# Side-chain changes in a minibinder against a bacterial nucleotidyltransferase domain-containing protein

The target is a bacterial nucleotidyltransferase domain-containing protein.

Target sequence: MAEPKLDMQPQHWAMVRSILQRHAAGHEVWAFGSRAKGTAKPYSDLDLAIITSEPLSLAEGAALADAFADSELPWRVDLVDWATTGSAFRRLIERDKVVVQTNAKTPSSTD

Starting minibinder sequence: DIRALFERASERRRDYLVFELVRYFFYYRRRGDREGAREVIEVYRAYPEEFLYSAYGRYQFYEYLRAQ

Every structure here, and every call on whether a mutation helps or harms binding, is computed rather than measured.

## 1. D15E/F19Y

The way I read the prediction, D15E/F19Y is a large loss for binding. In the starting binder, both positions sit on helix 2: Asp15 forms a salt bridge with target Arg76, and Phe19 lies against target Gly61, Ala65, Leu79 and Val80. The mutant lengthens the acid by a methylene and adds a hydroxyl to a ring in mostly nonpolar surroundings. It cannot be placed reliably on the target, so I cannot say which change matters. The starting design remains the parent sequence.

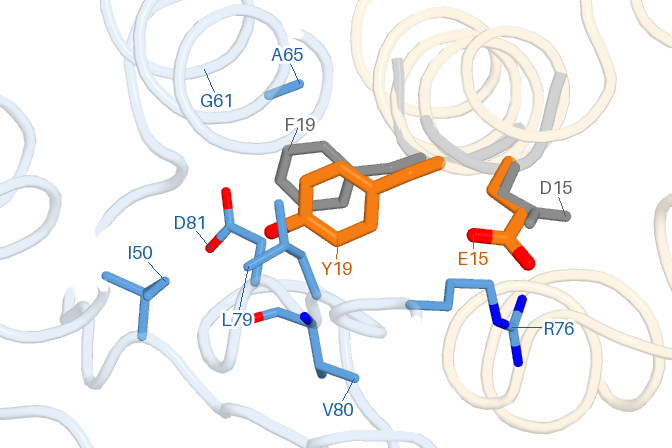
D15E/F19Y laid onto the parent's pose, with old side chains in gray, new ones in orange, and target residues including Ala65, Arg76, Leu79 and Val80 in blue. Throughout, dashed lines are the polar contacts of just the one model drawn; the text follows the consensus of the predictions, so the two can differ.

## 2. R23S/A55R

On the matter of R23S/A55R, predicted binding suffers badly. Binder Arg23, on helix 2, hydrogen-bonds to the backbone of target Leu56 and Ser57 and pairs with target Asp81. Binder Ala55, on helix 5, sits against target Phe89 while its backbone bonds to target Asp78. Serine is probably too short for the first job and arginine may be too bulky for the second, though there is no trustworthy complex to check this against.

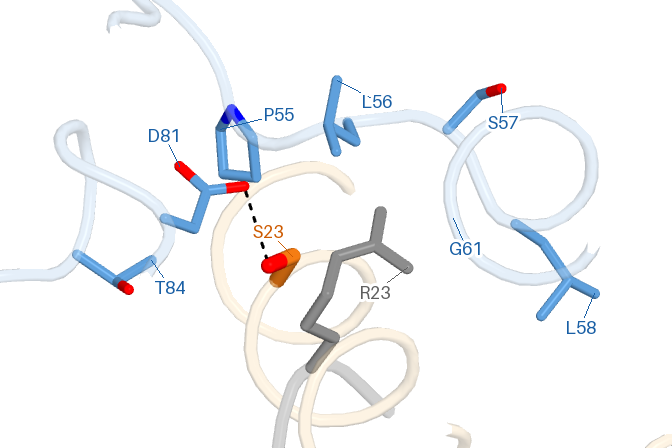
R23S, shown with target Leu56, Ser57, Leu58 and Asp81.

## 3. Y27F/S54A

Note that Y27F/S54A is expected to weaken the complex greatly. Each mutation removes only a hydroxyl. In the parent, Tyr27 on helix 2 rests on target Leu58, and the binder's loop residue Ser54 grazes target Asp78. The mutant finds no convincing binding mode, and those modest contacts do not explain so large an effect.

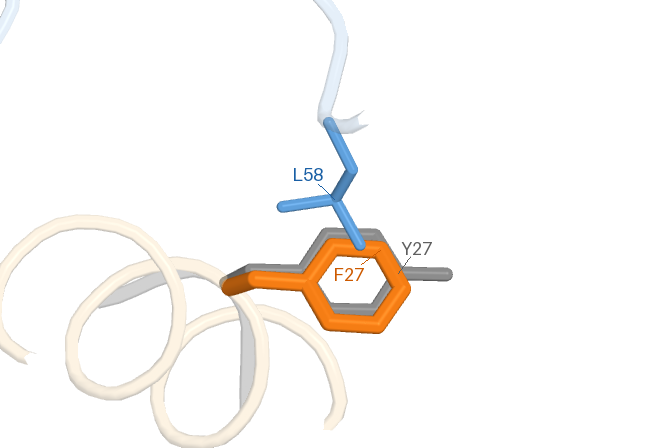
Y27F laid onto the parent's pose, beside target Leu58.

## 4. R12K/Y16A

The model says R12K/Y16A weakens the interface. On binder helix 2, Arg12 hydrogen-bonds to the target backbone at Phe68, Ala69, Ser71 and Leu73, where a helix runs out into a loop. Binder Tyr16 covers target Ala65, Phe68, Ala69 and Val77, and bonds to the backbone of that valine. Lysine has fewer donors than arginine, and alanine gives up the ring altogether. Either could account for the loss, but the mutant's placement is uncertain.

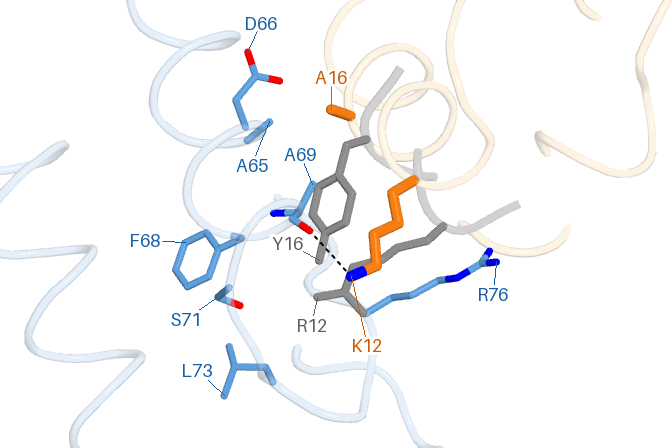
R12K/Y16A, with target Ala65, Phe68, Ala69, Ser71 and Leu73.

## 5. E20I/S54E

As I see it, E20I/S54E is a heavy loss for predicted binding. Binder Glu20, on helix 2, touches target Ala62 and Ala65 but sits near the like charge of target Asp66, so isoleucine looks reasonable on paper. Meanwhile, glutamate at binder position 54 could create a new repulsion with target Asp78. With no dependable structure for the mutant, that remains a guess. The parent sequence is unchanged.

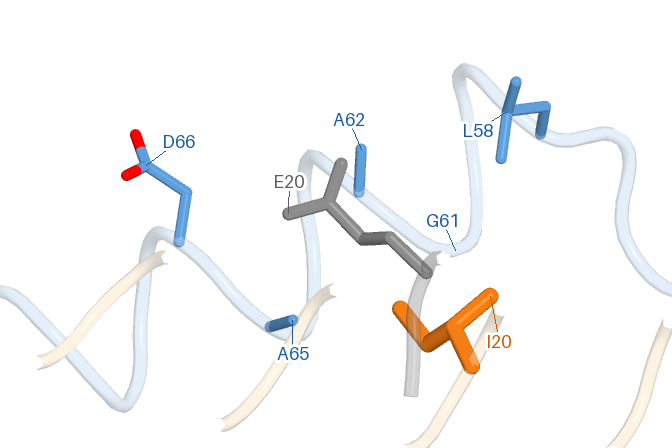
E20I, with target Ala62, Ala65 and Asp66.

## 6. Y24A/Y53R

With Y24A/Y53R, predicted binding improves. On binder helix 2, Tyr24 leans on target Leu58, which the alanine hardly reaches. On binder helix 4, Arg53 lies along target Arg76 as the tyrosine does, and adds a hydrogen bond to it from its own backbone. Binder Gln60 also picks up contact with target Phe89.

Bringing like charges together looks unpromising, but arginines can stack, and the acidic target Asp45 in this region may soften the repulsion. I suspect the new contacts outweigh the lost packing, although the two mutations cannot be separated. Both are carried into the new parent sequence.

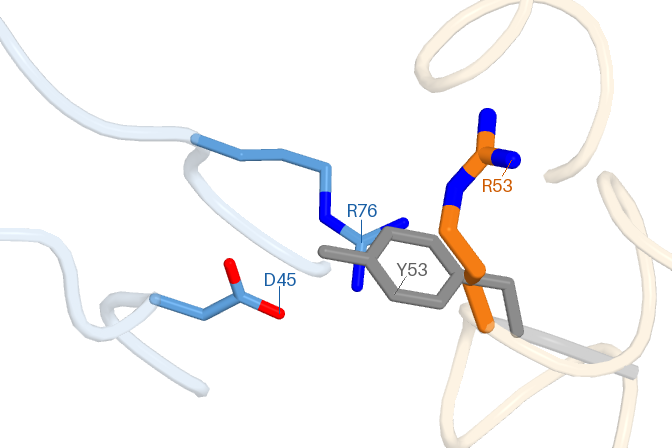
Y53R, with target Asp45 and Arg76.

## 7. Y16W/Y59I

Y16W/Y59I is expected to leave the complex much weaker. Tryptophan is larger than binder Tyr16 and lacks the hydroxyl suited to bonding with the backbone of target Val77. On binder helix 5, isoleucine replaces the Tyr59 ring that meets target Phe89 and Leu92. Disturbing two separate hydrophobic patches at once may be why the mutant has no well-defined position on the target.

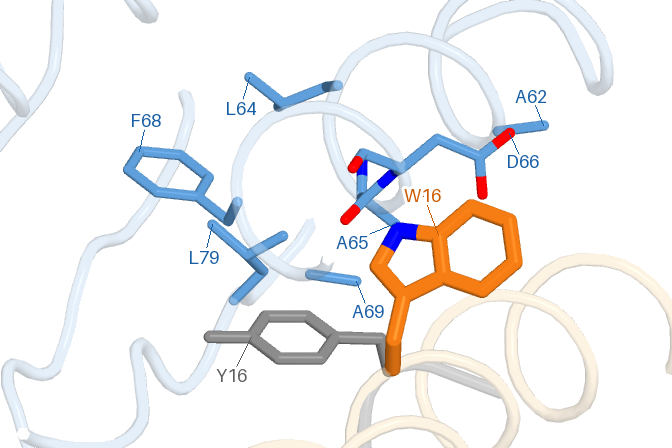
Y16W laid onto the parent's pose, among target Ala65, Phe68, Ala69 and Leu79.

## 8. D15P/A24Y

The model says D15P/A24Y greatly strengthens the interface. Binder position 24 returns to tyrosine and regains its packing against target Leu58. Binder Pro15 still touches target Arg76 but gives up the aspartate's salt bridge. Other contacts go too: the hydrogen bonds from binder Arg12 to the target Phe68 backbone and from binder Ser54 to target Asp78, and the packing of binder Tyr56 on target Asp81.

The contacts alone hardly explain such a gain. Proline can be comfortable near the start of a helix and may stiffen this part of helix 2, while the restored ring probably buries more of the leucine. This mutant becomes the parent sequence, carrying Pro15, Tyr24 and Arg53.

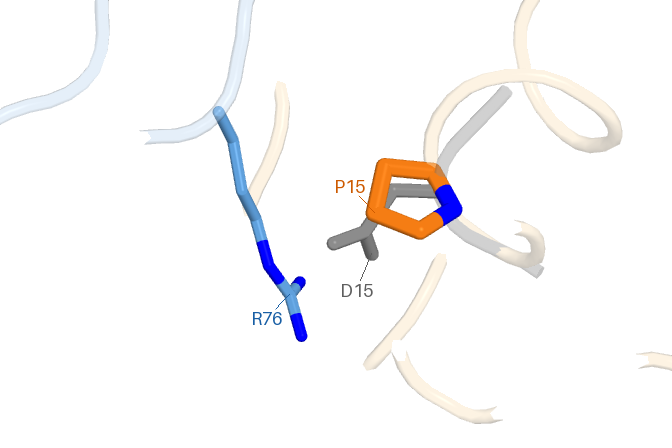
D15P, beside target Arg76.

## 9. Y16W/R30M

To my eye, Y16W/R30M is a major loss for modelled binding. Binder Trp16 contacts target Gly61, Ala65 and Leu79, abandoning the tyrosine's hold on target Phe68, Ala69 and Val77. The whole binder shifts: its Phe19 leaves target Gly61 and Ala65 for Thr84, and its Arg13 loses the salt bridge to target Asp70. Farther along helix 2, binder Arg30 only brushes target Glu54 and Pro55, and methionine makes no lasting contact. I suspect the indole does not fit the tyrosine's site, though it is not tested alone.

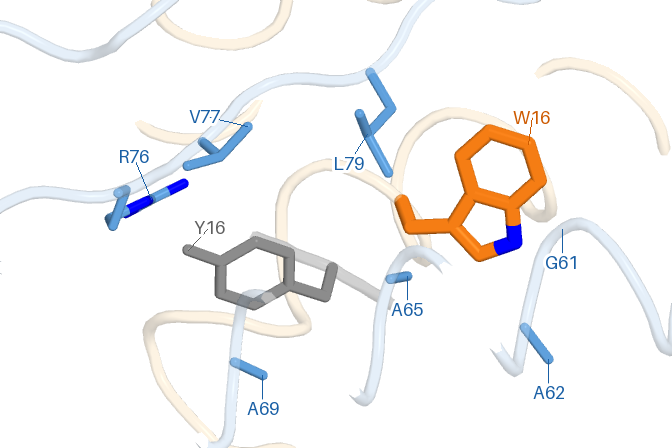
Y16W, with target Gly61, Ala65, Val77 and Leu79.

## 10. P15W/Y16M

As for P15W/Y16M, computed binding suffers severely. Binder Trp15 touches target Arg76 just as proline does, but would not restrain the backbone in the same way. Binder Met16 keeps nonpolar contact with target Ala65, Phe68 and Ala69 and reaches Leu79, yet loses both the packing and the hydrogen bond at target Val77. The bridge from binder Arg13 to target Asp70 also goes. Filling this site with something greasy may not be enough.

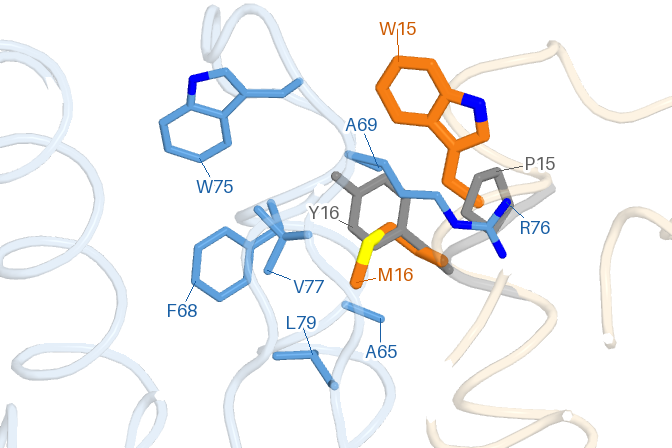
P15W/Y16M, with target Ala65, Phe68, Ala69, Arg76 and Val77.

## 11. F26T/Y56I

Note that F26T/Y56I is predicted to weaken the complex sharply. Binder Tyr56, on helix 5, lies on target Val80 and hydrogen-bonds to target Thr84; isoleucine does neither and touches target Phe89 instead. On binder helix 2, Phe26 has no consistent target contact, whereas Thr26 reaches target Thr84. The new contacts seem a poor trade for the tyrosine, and removing the phenylalanine could also loosen the binder's own fold.

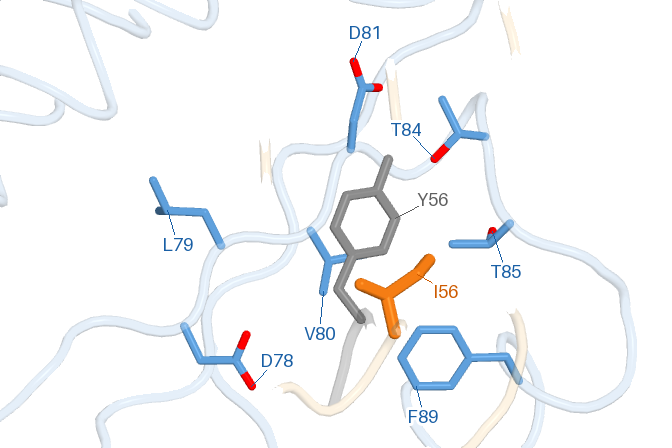
Y56I, with target Val80, Asp81, Thr84 and Phe89.

## 12. R13Y/R30F

According to the model, R13Y/R30F makes the interface far weaker. Binder Arg13, on helix 2, forms salt bridges with target Asp66 and Asp70 while lying over Ala69 of the same target helix. Tyrosine keeps that packing and hydrogen-bonds to target Asp70, but cannot answer the negative charge. Binder Phe30 loses the arginine's glancing contact with target Glu54 and Pro55. Both mutations remove positive charge near acidic target residues, which is my likeliest explanation.

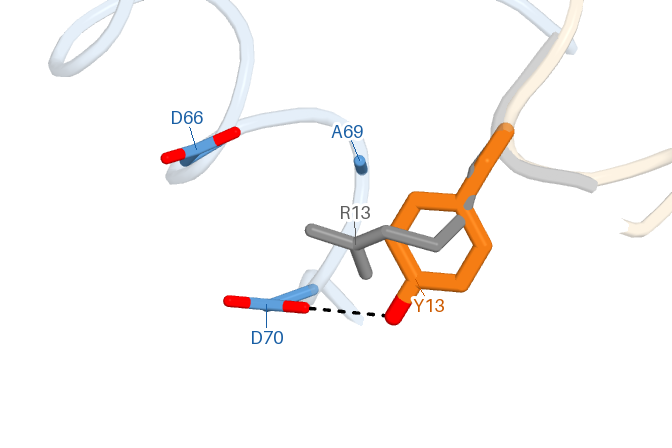
R13Y, with target Asp66, Ala69 and Asp70.

## 13. R23S/Q60R

The way I see it, R23S/Q60R is a large predicted loss for binding. Binder Ser23 just grazes target Leu58, so the arginine's links to target Leu56, Ser57 and Asp81 all disappear. On binder helix 5, Gln60 bonds to the backbone of target Thr84 and Gly86 and rests against target Thr85 and Phe89. Arginine there engages only target Thr84. Each mutation thus strips hydrogen bonds to the target backbone, and both may contribute.

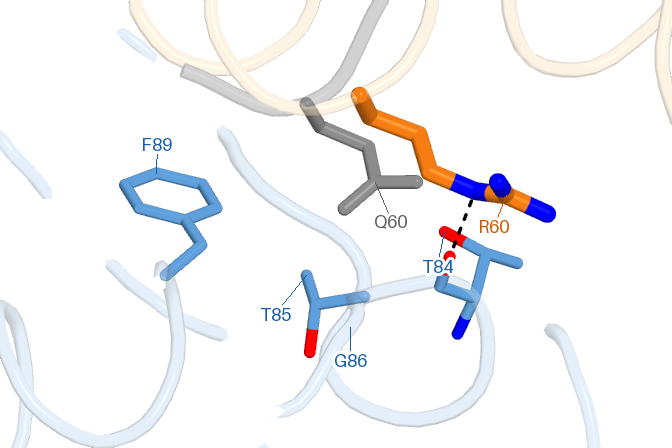
Q60R, with target Thr84, Thr85, Gly86 and Phe89.

## 14. Y16L/R53I

On the matter of Y16L/R53I, modelled binding falls steeply. Leucine at binder position 16 has neither the tyrosine's reach nor a side-chain donor for the target Val77 backbone. Isoleucine at binder position 53 puts a short, branched group where arginine runs alongside target Arg76. No reliable complex emerges, so this reasoning rests on the parent's contacts.

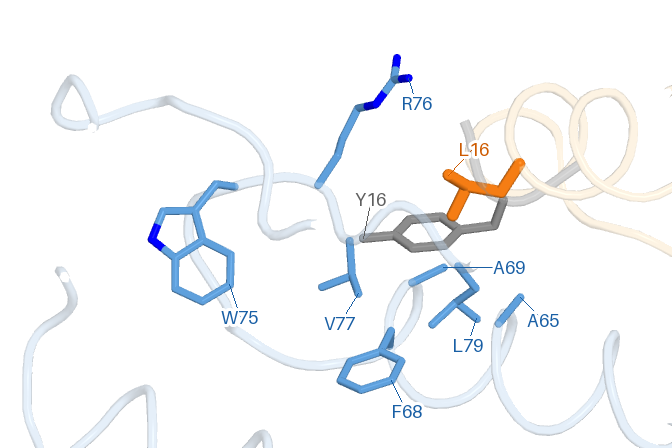
Y16L, with target Ala65, Phe68, Ala69 and Val77.

## 15. R23Y/Y24L

R23Y/Y24L is expected to weaken the complex a great deal. Binder Tyr23 spreads over the target from Pro55 to Leu58, touches target Asp81 and keeps a hydrogen bond to the target Leu56 backbone. Binder Leu24 still meets target Leu58, as the tyrosine does. What is missing is the salt bridge to target Asp81 and the backbone bond to target Ser57. I infer that broad packing does not replace these polar contacts, though the smaller side chain at binder position 24 may cost something too.

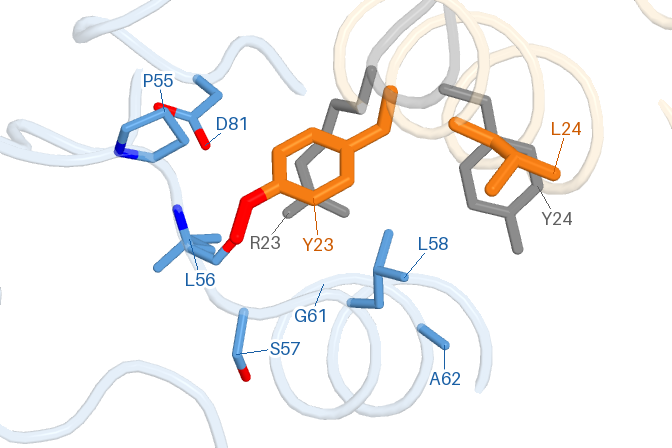
R23Y/Y24L, with target Pro55, Leu56, Ser57, Leu58 and Asp81.

## 16. R53E/Y59H

The model says R53E/Y59H weakens the interface. Binder Glu53 replaces the like-charge pairing with a salt bridge to target Arg76 and bonds to it through its own backbone, but no longer packs against it. Binder His59 retains the tyrosine's contact with target Phe89 and loses target Leu92. Packing lost at either site may be worth more than the salt bridge, since charge pairs exposed to water often contribute little.

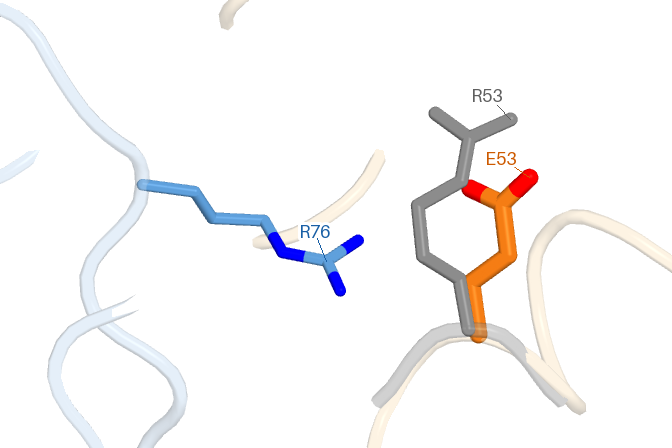
R53E, beside target Arg76.

## 17. F19Y/Q60N

I read F19Y/Q60N as a loss for predicted binding. Binder Tyr19 keeps the phenylalanine's contacts and adds a hydrogen bond to target Asp81. The shorter binder Asn60 bonds to target Thr85 and the Thr84 backbone, but misses target Gly86 and Phe89. Binder Tyr59 also comes off target Leu92. The new bonds may not repay the cost of desolvating a hydroxyl, or of loosening helix 5's grip.

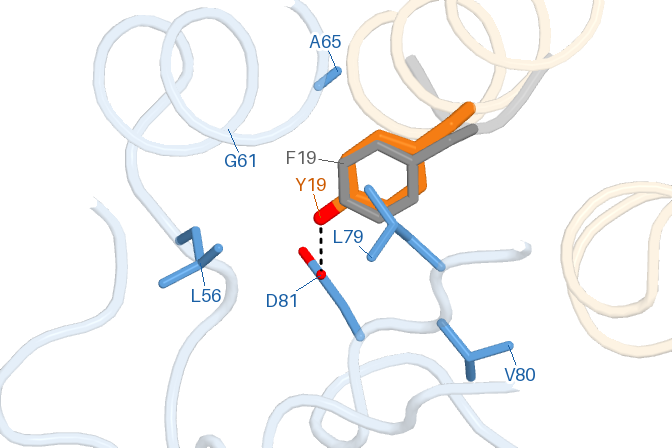
F19Y, with target Gly61, Ala65, Leu79, Val80 and Asp81.

## 18. R23S/A55P

With R23S/A55P, computed binding suffers heavily. Binder Ser23 again only skims target Leu58, leaving target Leu56, Ser57 and Asp81 without their arginine partner. Binder Pro55 preserves the alanine's packing on target Phe32 and Phe89, but it has no amide hydrogen, and the backbone bond to target Asp78 gives way to simple contact. Extra packing by binder Tyr56 and Gln60 apparently does not compensate.

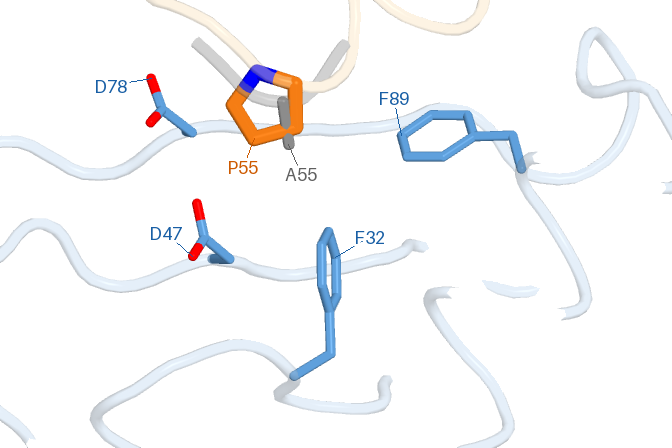
A55P, with target Phe32, Asp47, Asp78 and Phe89.

## 19. R13Q/R23D

Note that R13Q/R23D is expected to weaken the complex drastically. Glutamine at binder position 13 cannot form the arginine's salt bridges with target Asp66 and Asp70, and aspartate at binder position 23 would bring a like charge toward target Asp81. The mutant has no credible docked arrangement, but a charge mismatch with this acidic surface is a reasonable inference. The parent sequence stands.

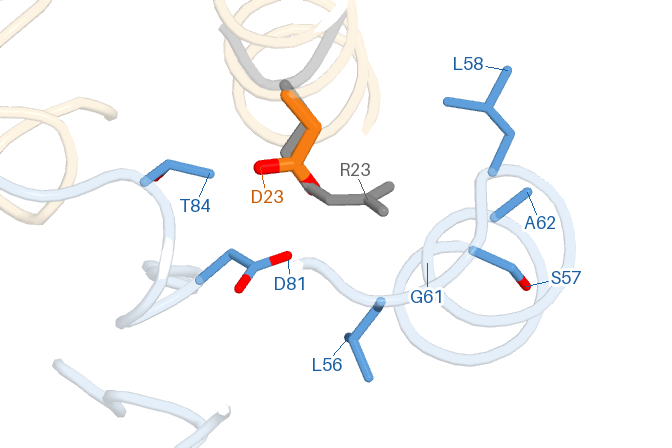
R23D laid onto the parent's pose, with target Leu56, Ser57 and Asp81.

## What the predictions favor

The best design in the series is mutant 8, predicted to bind far better than the start. Because binder position 24 returns to tyrosine, it differs from the start only by D15P/Y53R.

Final sequence: DIRALFERASERRRPYLVFELVRYFFYYRRRGDREGAREVIEVYRAYPEEFLRSAYGRYQFYEYLRAQ

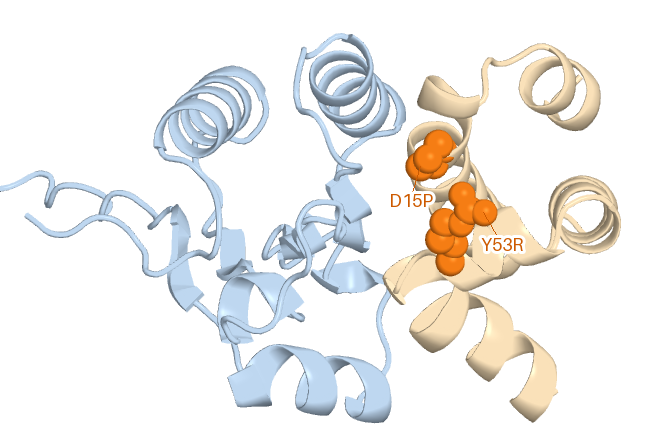
The whole final complex, with the target in pale blue, the binder in pale orange, and the D15P and Y53R side chains as orange spheres.

Every mutant changes two positions, so the preferences of individual sites are inferences. On binder helix 2, the predictions favor an aromatic center flanked by arginines. Binder Tyr16 and Phe19 cover the nonpolar surface between the target's Ala65 helix and Leu79 strand, with the tyrosine also bonding to the target Val77 backbone, and binder Tyr24 covers target Leu58. Binder Arg13 pairs with target Asp66 and Asp70, binder Arg23 links target Asp81 to the backbone of Leu56 and Ser57, and binder Arg12 bonds to the target backbone at Ala69 and Ser71. Around target Arg76, the favored binder combination is Pro15 with Arg53, which offers packing and no salt bridge.

On binder helix 5, the predictions favor a small residue with a free backbone NH at position 55, facing target Asp78. They also favor binder tyrosines at 56 and 59, for target Val80, Thr84, Phe89 and Leu92, and a binder glutamine at 60 to span the target backbone at Thr84 and Gly86.

The changes to avoid in the binder are replacing Tyr16, even with another hydrophobic residue, removing the charge of Arg13 or Arg23, and shrinking the helix 5 tyrosines. An added hydrogen bond or salt bridge is no assurance of better predicted binding when packing is lost alongside it.